A tyrosine, standing on a loop beside a stretch of helices, was the only aromatic residue at this site. It belonged to Rap1 GTPase-GDP dissociation stimulator 1 from percomorph fish, and our target, possibly just one domain of that protein, read: MENLREALEKLKLASTDSTTDSMETSLDCLLTALAQNNTEASRKMQGMGVLPLLPTLLSPQSSCTPKVANIIAEMAKNEFMRNPCVEAGLIPPLVQLLNSSDQEVLLQTGRALGNICYDSRK

The binder was a nanobody, which started out as: QVQLVESGGGLVQAGGSLRLSCTASGYFSDINNMAWYRQAPGKERELVAAILSNGLIIYADSVKGRFTISRDNTKNTVSLQMDSLKPEDTAVYYCNADAFDDETGDLDDFWGQGTQVTVSS

Computed backbone of the complex, before any changes:
């Protein structure tokens, strides 16, 4: 959790800084944390105010976009995160990314949208 | 708990065809996003094809035009039709899905155990 907190703080700084390398390192840390304990990492990311930053990171021109979409897809595996993702404004930029020619962007964007919209009450 | 079971692998001559199937089982099984990956000896696992909950289909460049992914929601099955097979397609093929897990009550990540595909020259 200390590594996750440090990565989230660096992500907030990198989102205002033009360096892509720092951002990719922070995103990889988030993906690792989600892989280790998705529920705990998702709650921490929500609690630290990361969700409102994510729409600005979903640029079609950014090399980080597939990782950001992957993080969203992983968080949205949790039902308690789906409405927060919608409220953070993630749907419109994800829908725009469905026009991408990058296969990894398409995969992760499609996963993210599918998980955000998933209804377990079928 | 959801379990993913692959079938349809085997040995085939170059230029031949195989059809892989991945079936989700369990009391309440609901595949949301699904993909086929493959891993050849000494190589990293790579995406082959995906079929997503919104209907989007993705293929790796190396298999476009030769492989076709399809979903049968009535049988909760996703299939990969592999035509014009090459020795380079030799690998263990894995089914991967974001699927509803009855135990946790939410989506989780599932992998099948893999099925071997061997293409002889």
């Amino acid at each position: 959790m200390e590594n996750l907190r440090e990565a989230l703080e660096k992500l907030k700084l990198a989102s205002t800084d033009s360096t892509t390398d720092s951002m990719e390192t922070s995103l990889d840390c988030l993906l690792t944390a989600l892989a280790q304990n998705n529920t705990e990492a998702s709650r921490k990311m929500q609690g630290m105010g990361v969700l409102p930053l994510l729409p600005t990171l979903l640029s079609p021109q950014s090399s980080c976009t597939p990782k950001v979409a992957n993080i969203i897809a992983e968080m949205a595996k949790n039902e308690f995160m789906r409405n927060p993702c919608v409220e953070a404004g993630l749907i419109p930029p994800l829908v725009q990314l469905l026009n991408s020619s990058d296969q990894e962007v398409l995969l992760q964007t499609g996963r993210a949208l599918g998980n955000i919209c998933y209804d377990s009450r079928k | 708990q959801v379990q993913l079971v692959e079938s349809g692998g085997g040995l085939v001559q170059a230029g031949g065809s195989l059809r892989l199937s991945c079936t989700a089982s369990g009391y309440f099984s609901d595949i949301n996003n699904m993909a086929w990956y493959r891993q050849a000896p000494g190589k990293e696992r790579e995406l082959v094809a995906a079929i997503l909950s919104n209907g989007l289909i993705i293929y790796a460049d190396s298999v476009k035009g030769r492989f076709t992914i399809s979903r049968d929601n009535t049988k909760n099955t996703v299939s990969l039709q592999m035509d014009s097979l090459k020795p380079e397609d030799t690998a263990v093929y894995y089914c991967n899905a974001d699927a509803f897990d009855d135990e946790t009550g939410d989506l989780d990540d599932f992998w099948g155990q893999g099925t071997q595909v061997t293409v002889s020259s």

Nothing here was measured: the structures were computed, and the effect of each swap was inferred from the predicted interface. Residues are numbered straight along each chain, with no antibody scheme.

At the start, the binder's CDR1 lay against the target's Arg111, Asn115 and that tyrosine, Tyr118. CDR2 covered the target's Leu106, Leu107 and Gly110, while CDR3 reached its charged residues Lys77, Glu79 and Arg82. Each candidate was made from the working design, the best so far, and compared with it.

We began in CDR2 with Leu52 to Thr, which was predicted to bind far less avidly than the working design. The leucine had rested on the target's Leu107 and Gly110, and with threonine no reliable complex emerged. A short side chain carrying a hydroxyl probably suited this nonpolar patch poorly.

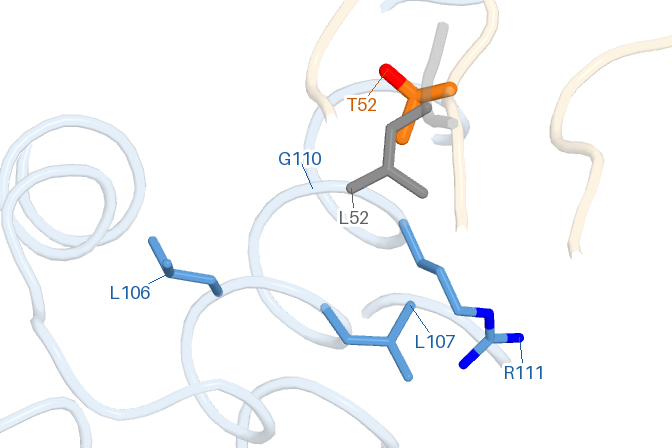
Leu52 to Thr near the target's Leu107 and Gly110, with the old side chain in gray, the new one in orange and target residues in blue. The close-ups each come from a single predicted structure, whose polar contacts are dashed; the description keeps to bonds found in a majority of the models.

Next came Leu52 to Arg, and predicted affinity fell steeply. Again the binder could not be placed with confidence. Arginine would have brought a long, positive side chain to that same patch, near the target's own Arg111, which may explain the loss.

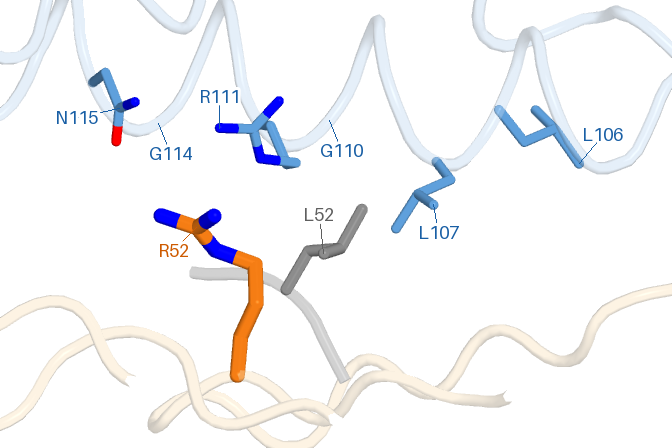
Leu52 to Arg beside the target's Leu107, Gly110 and Arg111.

Ser53 to Lys with Leu56 to Phe, both in CDR2, honestly looked like a big step backward in the prediction. The serine had grazed the target's Gly114 and the leucine had leaned on its Leu106; afterward there was no dependable pose. Both replacements were larger, so crowding was plausible, but neither could be singled out.

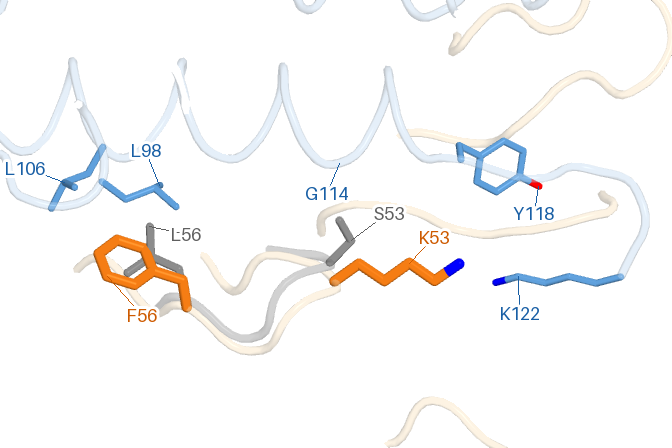
Leu56 to Phe and Ser53 to Lys, laid onto the earlier pose, with the target's Leu98, Leu106 and Gly114.

The candidate with Ile58 to Trp in CDR2 and Asp109 to Gln in CDR3 was expected to bind about as well as the working design. It sat differently, though. The isoleucine had covered the target's Gln103, Leu106 and Leu107, whereas the tryptophan met its Val95. Binder position 109 went from brushing the target's Lys77 to brushing Gly110 and Arg111. Since the pose had moved, the tie did not show that tryptophan fitted the original spot. Neither swap was kept.

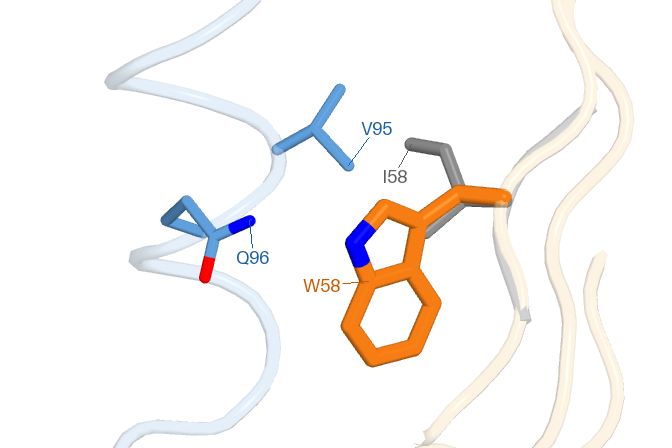
Ile58 to Trp near the target's Val95 and Gln96, with the old binder laid onto the new pose.

We then logged Asn32 to Leu in CDR1 with Asp108 to Tyr in CDR3, and predicted affinity worsened. The asparagine had hydrogen-bonded to the target's Asn115 and the backbone of Gly114. Leucine, which has no polar group, kept only the contact with the target's Tyr118, and the binder's Asp30 also lost its salt bridge to the target's Lys122. Binder position 108 made no lasting contact either way, so the missing hydrogen bonds were the likelier cause, though the pairing left that unproven.

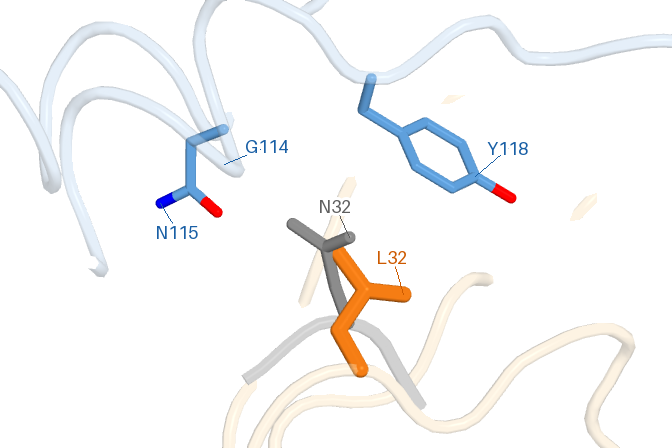
Asn32 to Leu beside the target's Gly114, Asn115 and Tyr118.

Asp106 to Leu, in CDR3, looked like a step backward in modelled binding. The aspartate had formed a salt bridge with the target's Arg82 and a hydrogen bond to the backbone of Glu79, while sitting near that glutamate's like charge. Leucine merely lay against the target's Asn78, and the binder's Asp30 again let go of the target's Lys122. Removing the repulsion apparently did not make up for losing the polar bonds.

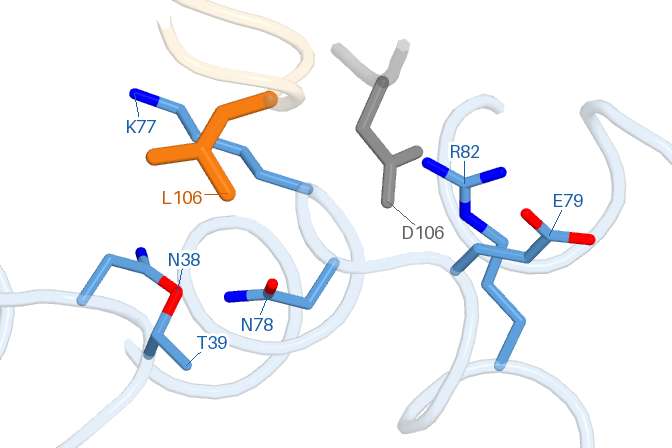
Asp106 to Leu among the target's Asn78, Glu79 and Arg82.

One residue along, Leu107 to Ser was predicted to bind more avidly, and it became the working design. The binder's leucine had pressed against the target's Lys77, Asn115 and Tyr118. Serine preserved the backbone-to-backbone hydrogen bond with Lys77 and added a hydrogen bond to Asn115.

The neighbors shifted too. The binder's Ser29 bonded to the target's Tyr118, its Phe100 settled against Asn115, and its Asp108 paired with Lys77. Meanwhile the binder's Asn32 lost hold of Asn115 and Tyr118, and the bridge from its Asp30 disappeared. A small polar residue seemed to serve this corner better, perhaps partly by making room.

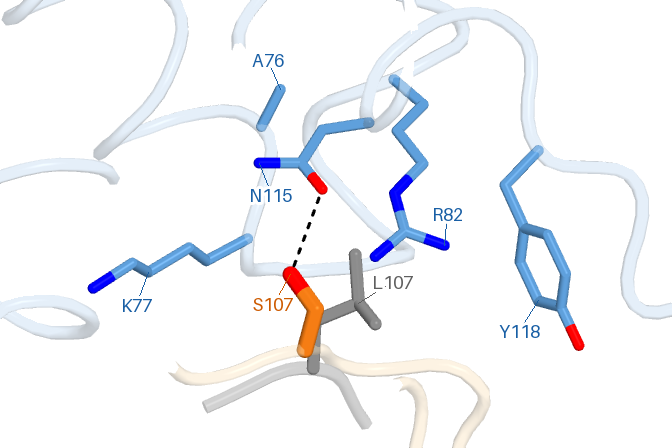
Leu107 to Ser with the target's Lys77, Asn115 and Tyr118.

With Phe100 to Trp, also in CDR3, computed affinity dropped sharply. The phenylalanine had nestled among the target's Arg82, Asn115 and Tyr118. Tryptophan kept Tyr118 but traded the other two for Gly114, and the binder's Asp30 came away from the tyrosine. The larger ring system probably could not fit the same seat.

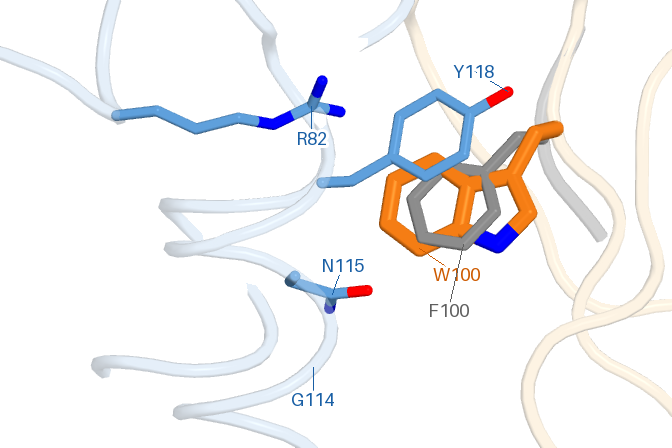
Phe100 to Trp among the target's Arg82, Gly114, Asn115 and Tyr118.

Leu52 to Pro with Asp106 to Asn looked like an improvement in the prediction, and both were carried forward. By then the binder's Leu52 only skimmed the target, whereas proline sat against the target's Gly110. Proline is compact and nonpolar, without threonine's hydroxyl or arginine's charge. At binder position 106, asparagine kept the hydrogen bond to the backbone of the target's Glu79 while shedding the negative charge.

Elsewhere, the binder's Asn32 bonded to the target's Asn115 and the backbone of Arg111, and its Asn33 regained contact with Arg111, although its Asp108 lost the bridge to Lys77. Either swap, or both, could have brought the gain.

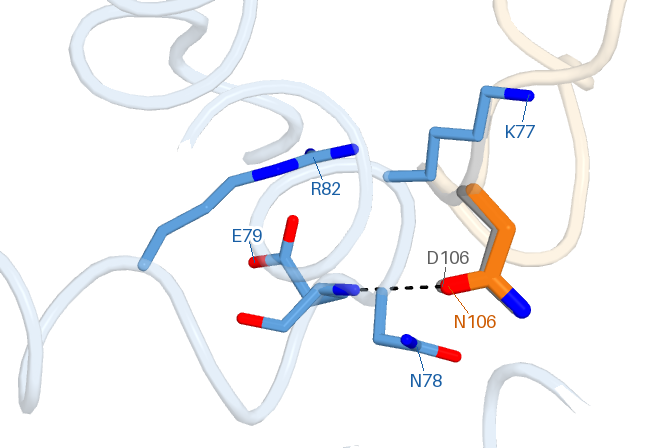
Asp106 to Asn beside the target's Lys77, Asn78, Glu79 and Arg82.

The CDR3 pair Asn106 to Ser and Asp109 to Met was expected to bind far less avidly. The asparagine had held the backbone of the target's Glu79, and the aspartate had formed a salt bridge with its Lys77, despite lying near Glu74. The candidate gave no trustworthy pose. Serine may have been too short, and methionine could not pair with a charge, but their effects could not be separated.

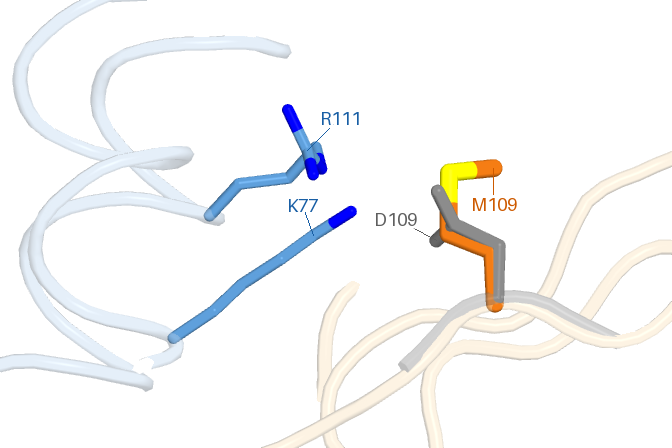
Asp109 to Met, laid onto the earlier pose, with the target's Lys77 and Arg111.

Back in CDR1 we logged Ser29 to Trp, and predicted affinity worsened greatly. The serine's hydrogen bond to the target's Tyr118 vanished, and tryptophan found no stable partner. The binder's Asn33 and Pro52 also lost the target's Arg111 and Gly110, respectively, though its Asp108 regained Lys77. The bulky residue seemed to unsettle the interface well beyond its own position.

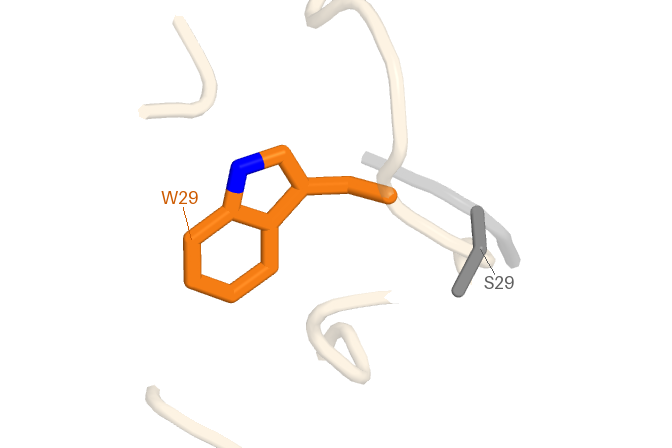
Ser29 to Trp, with the old binder laid onto the new pose and no target residue near enough to draw.

Next door, Phe28 to Tyr looked like a step backward in computed binding. Neither ring touched the target consistently, yet the binder's Asn33, Pro52 and Phe100 lost contact with the target's Arg111, Gly110 and Arg82, respectively. Direct contacts at the swapped position did not explain this; the extra hydroxyl may have altered the loop's shape.

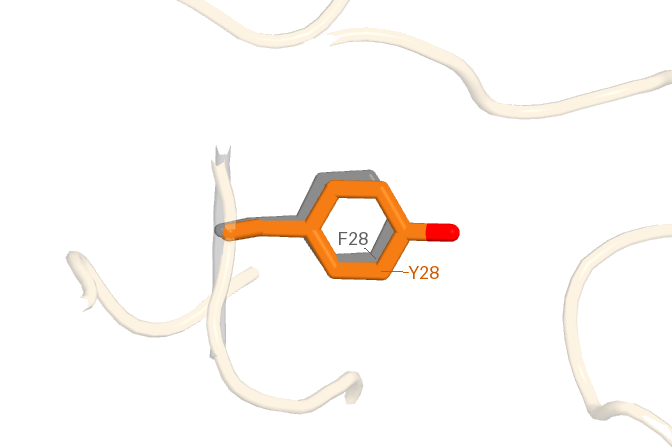
Phe28 to Tyr, with no target residue close enough to show.

Asn54 to Leu with Ile57 to Tyr, both in CDR2, was predicted to bind much as the working design did. The asparagine had only brushed the target's Leu98 and Gly110, while leucine lay against its Leu113, and the binder's Leu56 picked up Leu98. The tyrosine gave up the isoleucine's faint touch on the target's Gln103. The new nonpolar contacts brought no net gain, and the pair was set aside.

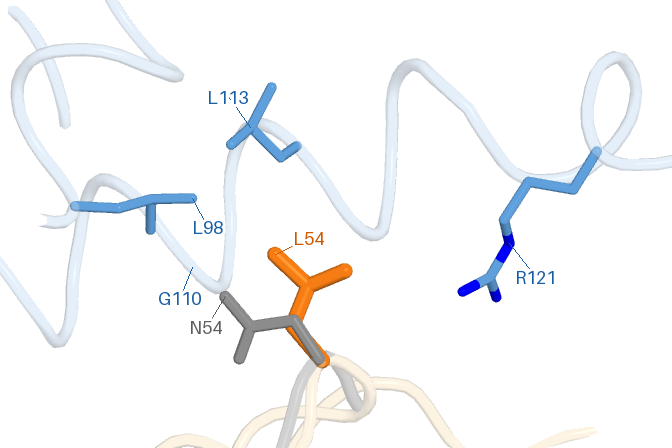
Asn54 to Leu near the target's Leu98, Gly110 and Leu113.

For Ser29 to Arg with Ile58 to Gly, modelled affinity went down. Arginine only grazed the target's Tyr118, where serine had made a hydrogen bond. Glycine, having no side chain, gave up the target's Gln103, Leu106 and Leu107, and the binder's Pro52 left Gly110. The binder's Asp30, Leu47 and Leu56 found new contacts with the target's Tyr118, Leu107 and Leu98, respectively, but these apparently fell short. Either swap could have been responsible.

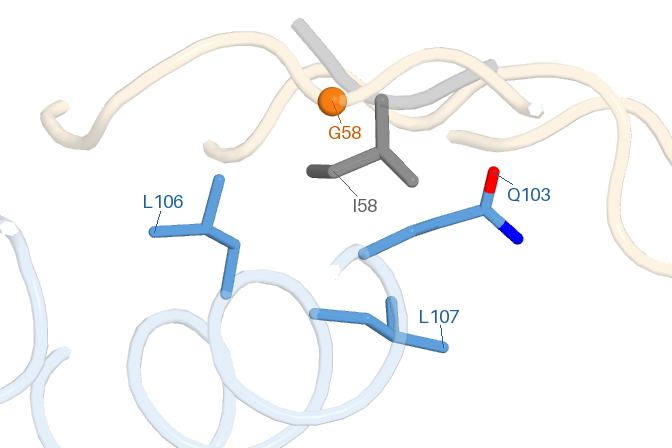
Ile58 to Gly opposite the target's Gln103, Leu106 and Leu107.

Asn54 to Leu, this time with Asp98 to Glu in CDR3, looked like an improvement in predicted binding, and both were kept. Leucine replaced the asparagine's glancing contacts by lying across the target's Leu113 and Gly114. Glutamate, one carbon longer than aspartate, retained the salt bridge with the target's Arg111 and also reached Asn115 with a hydrogen bond. The leucine's earlier tie hinted that glutamate mattered, but neither swap was tried alone.

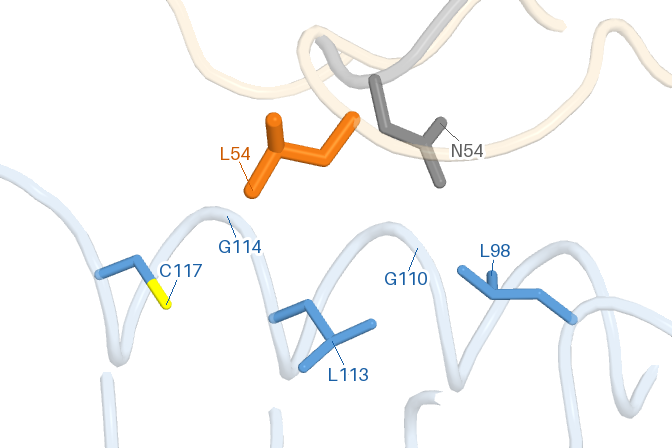
Asn54 to Leu beside the target's Leu98, Gly110, Leu113 and Gly114.

That candidate was the best overall, predicted to bind far better than the start, with a confidently modelled interface. It carried Leu52 to Pro, Asn54 to Leu, Asp98 to Glu, Asp106 to Asn and Leu107 to Ser, and it read: QVQLVESGGGLVQAGGSLRLSCTASGYFSDINNMAWYRQAPGKERELVAAIPSLGLIIYADSVKGRFTISRDNTKNTVSLQMDSLKPEDTAVYYCNAEAFDDETGNSDDFWGQGTQVTVSS

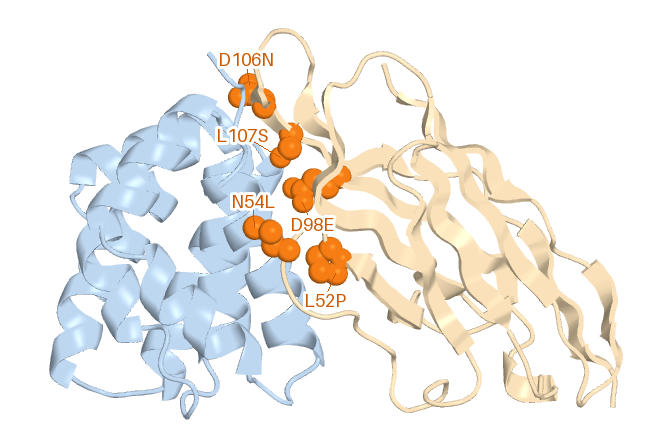
The final complex, with the target in pale blue, the binder in pale orange and the side chains changed from the start as orange spheres.

So what did this target want? Around its Arg111, Asn115 and Tyr118, the predictions favored well-placed polar groups: the binder's Ser29 on Tyr118, Asn32 and Ser107 on Asn115, and Glu98 spanning Arg111 and Asn115. Beside them, they preferred a phenylalanine-sized ring at binder position 100.

Along the target's nonpolar stretch from Leu106 to Gly114, they favored aliphatic side chains, namely the binder's Pro52, Leu54 and Ile58. At the charged edge, the preferred design had a neutral amide, Asn106, on the backbone of the target's Glu79, and the acids Asp108 and Asp109 on its Lys77. Several of these preferences rested on paired swaps and were correspondingly less certain.

The predictions argued against threonine or arginine at binder position 52, tryptophan at 29 or 100, tyrosine at 28, and leucine at 106 or, less certainly, at 32. On the whole, they favored modest side chains that matched the local chemistry over added bulk.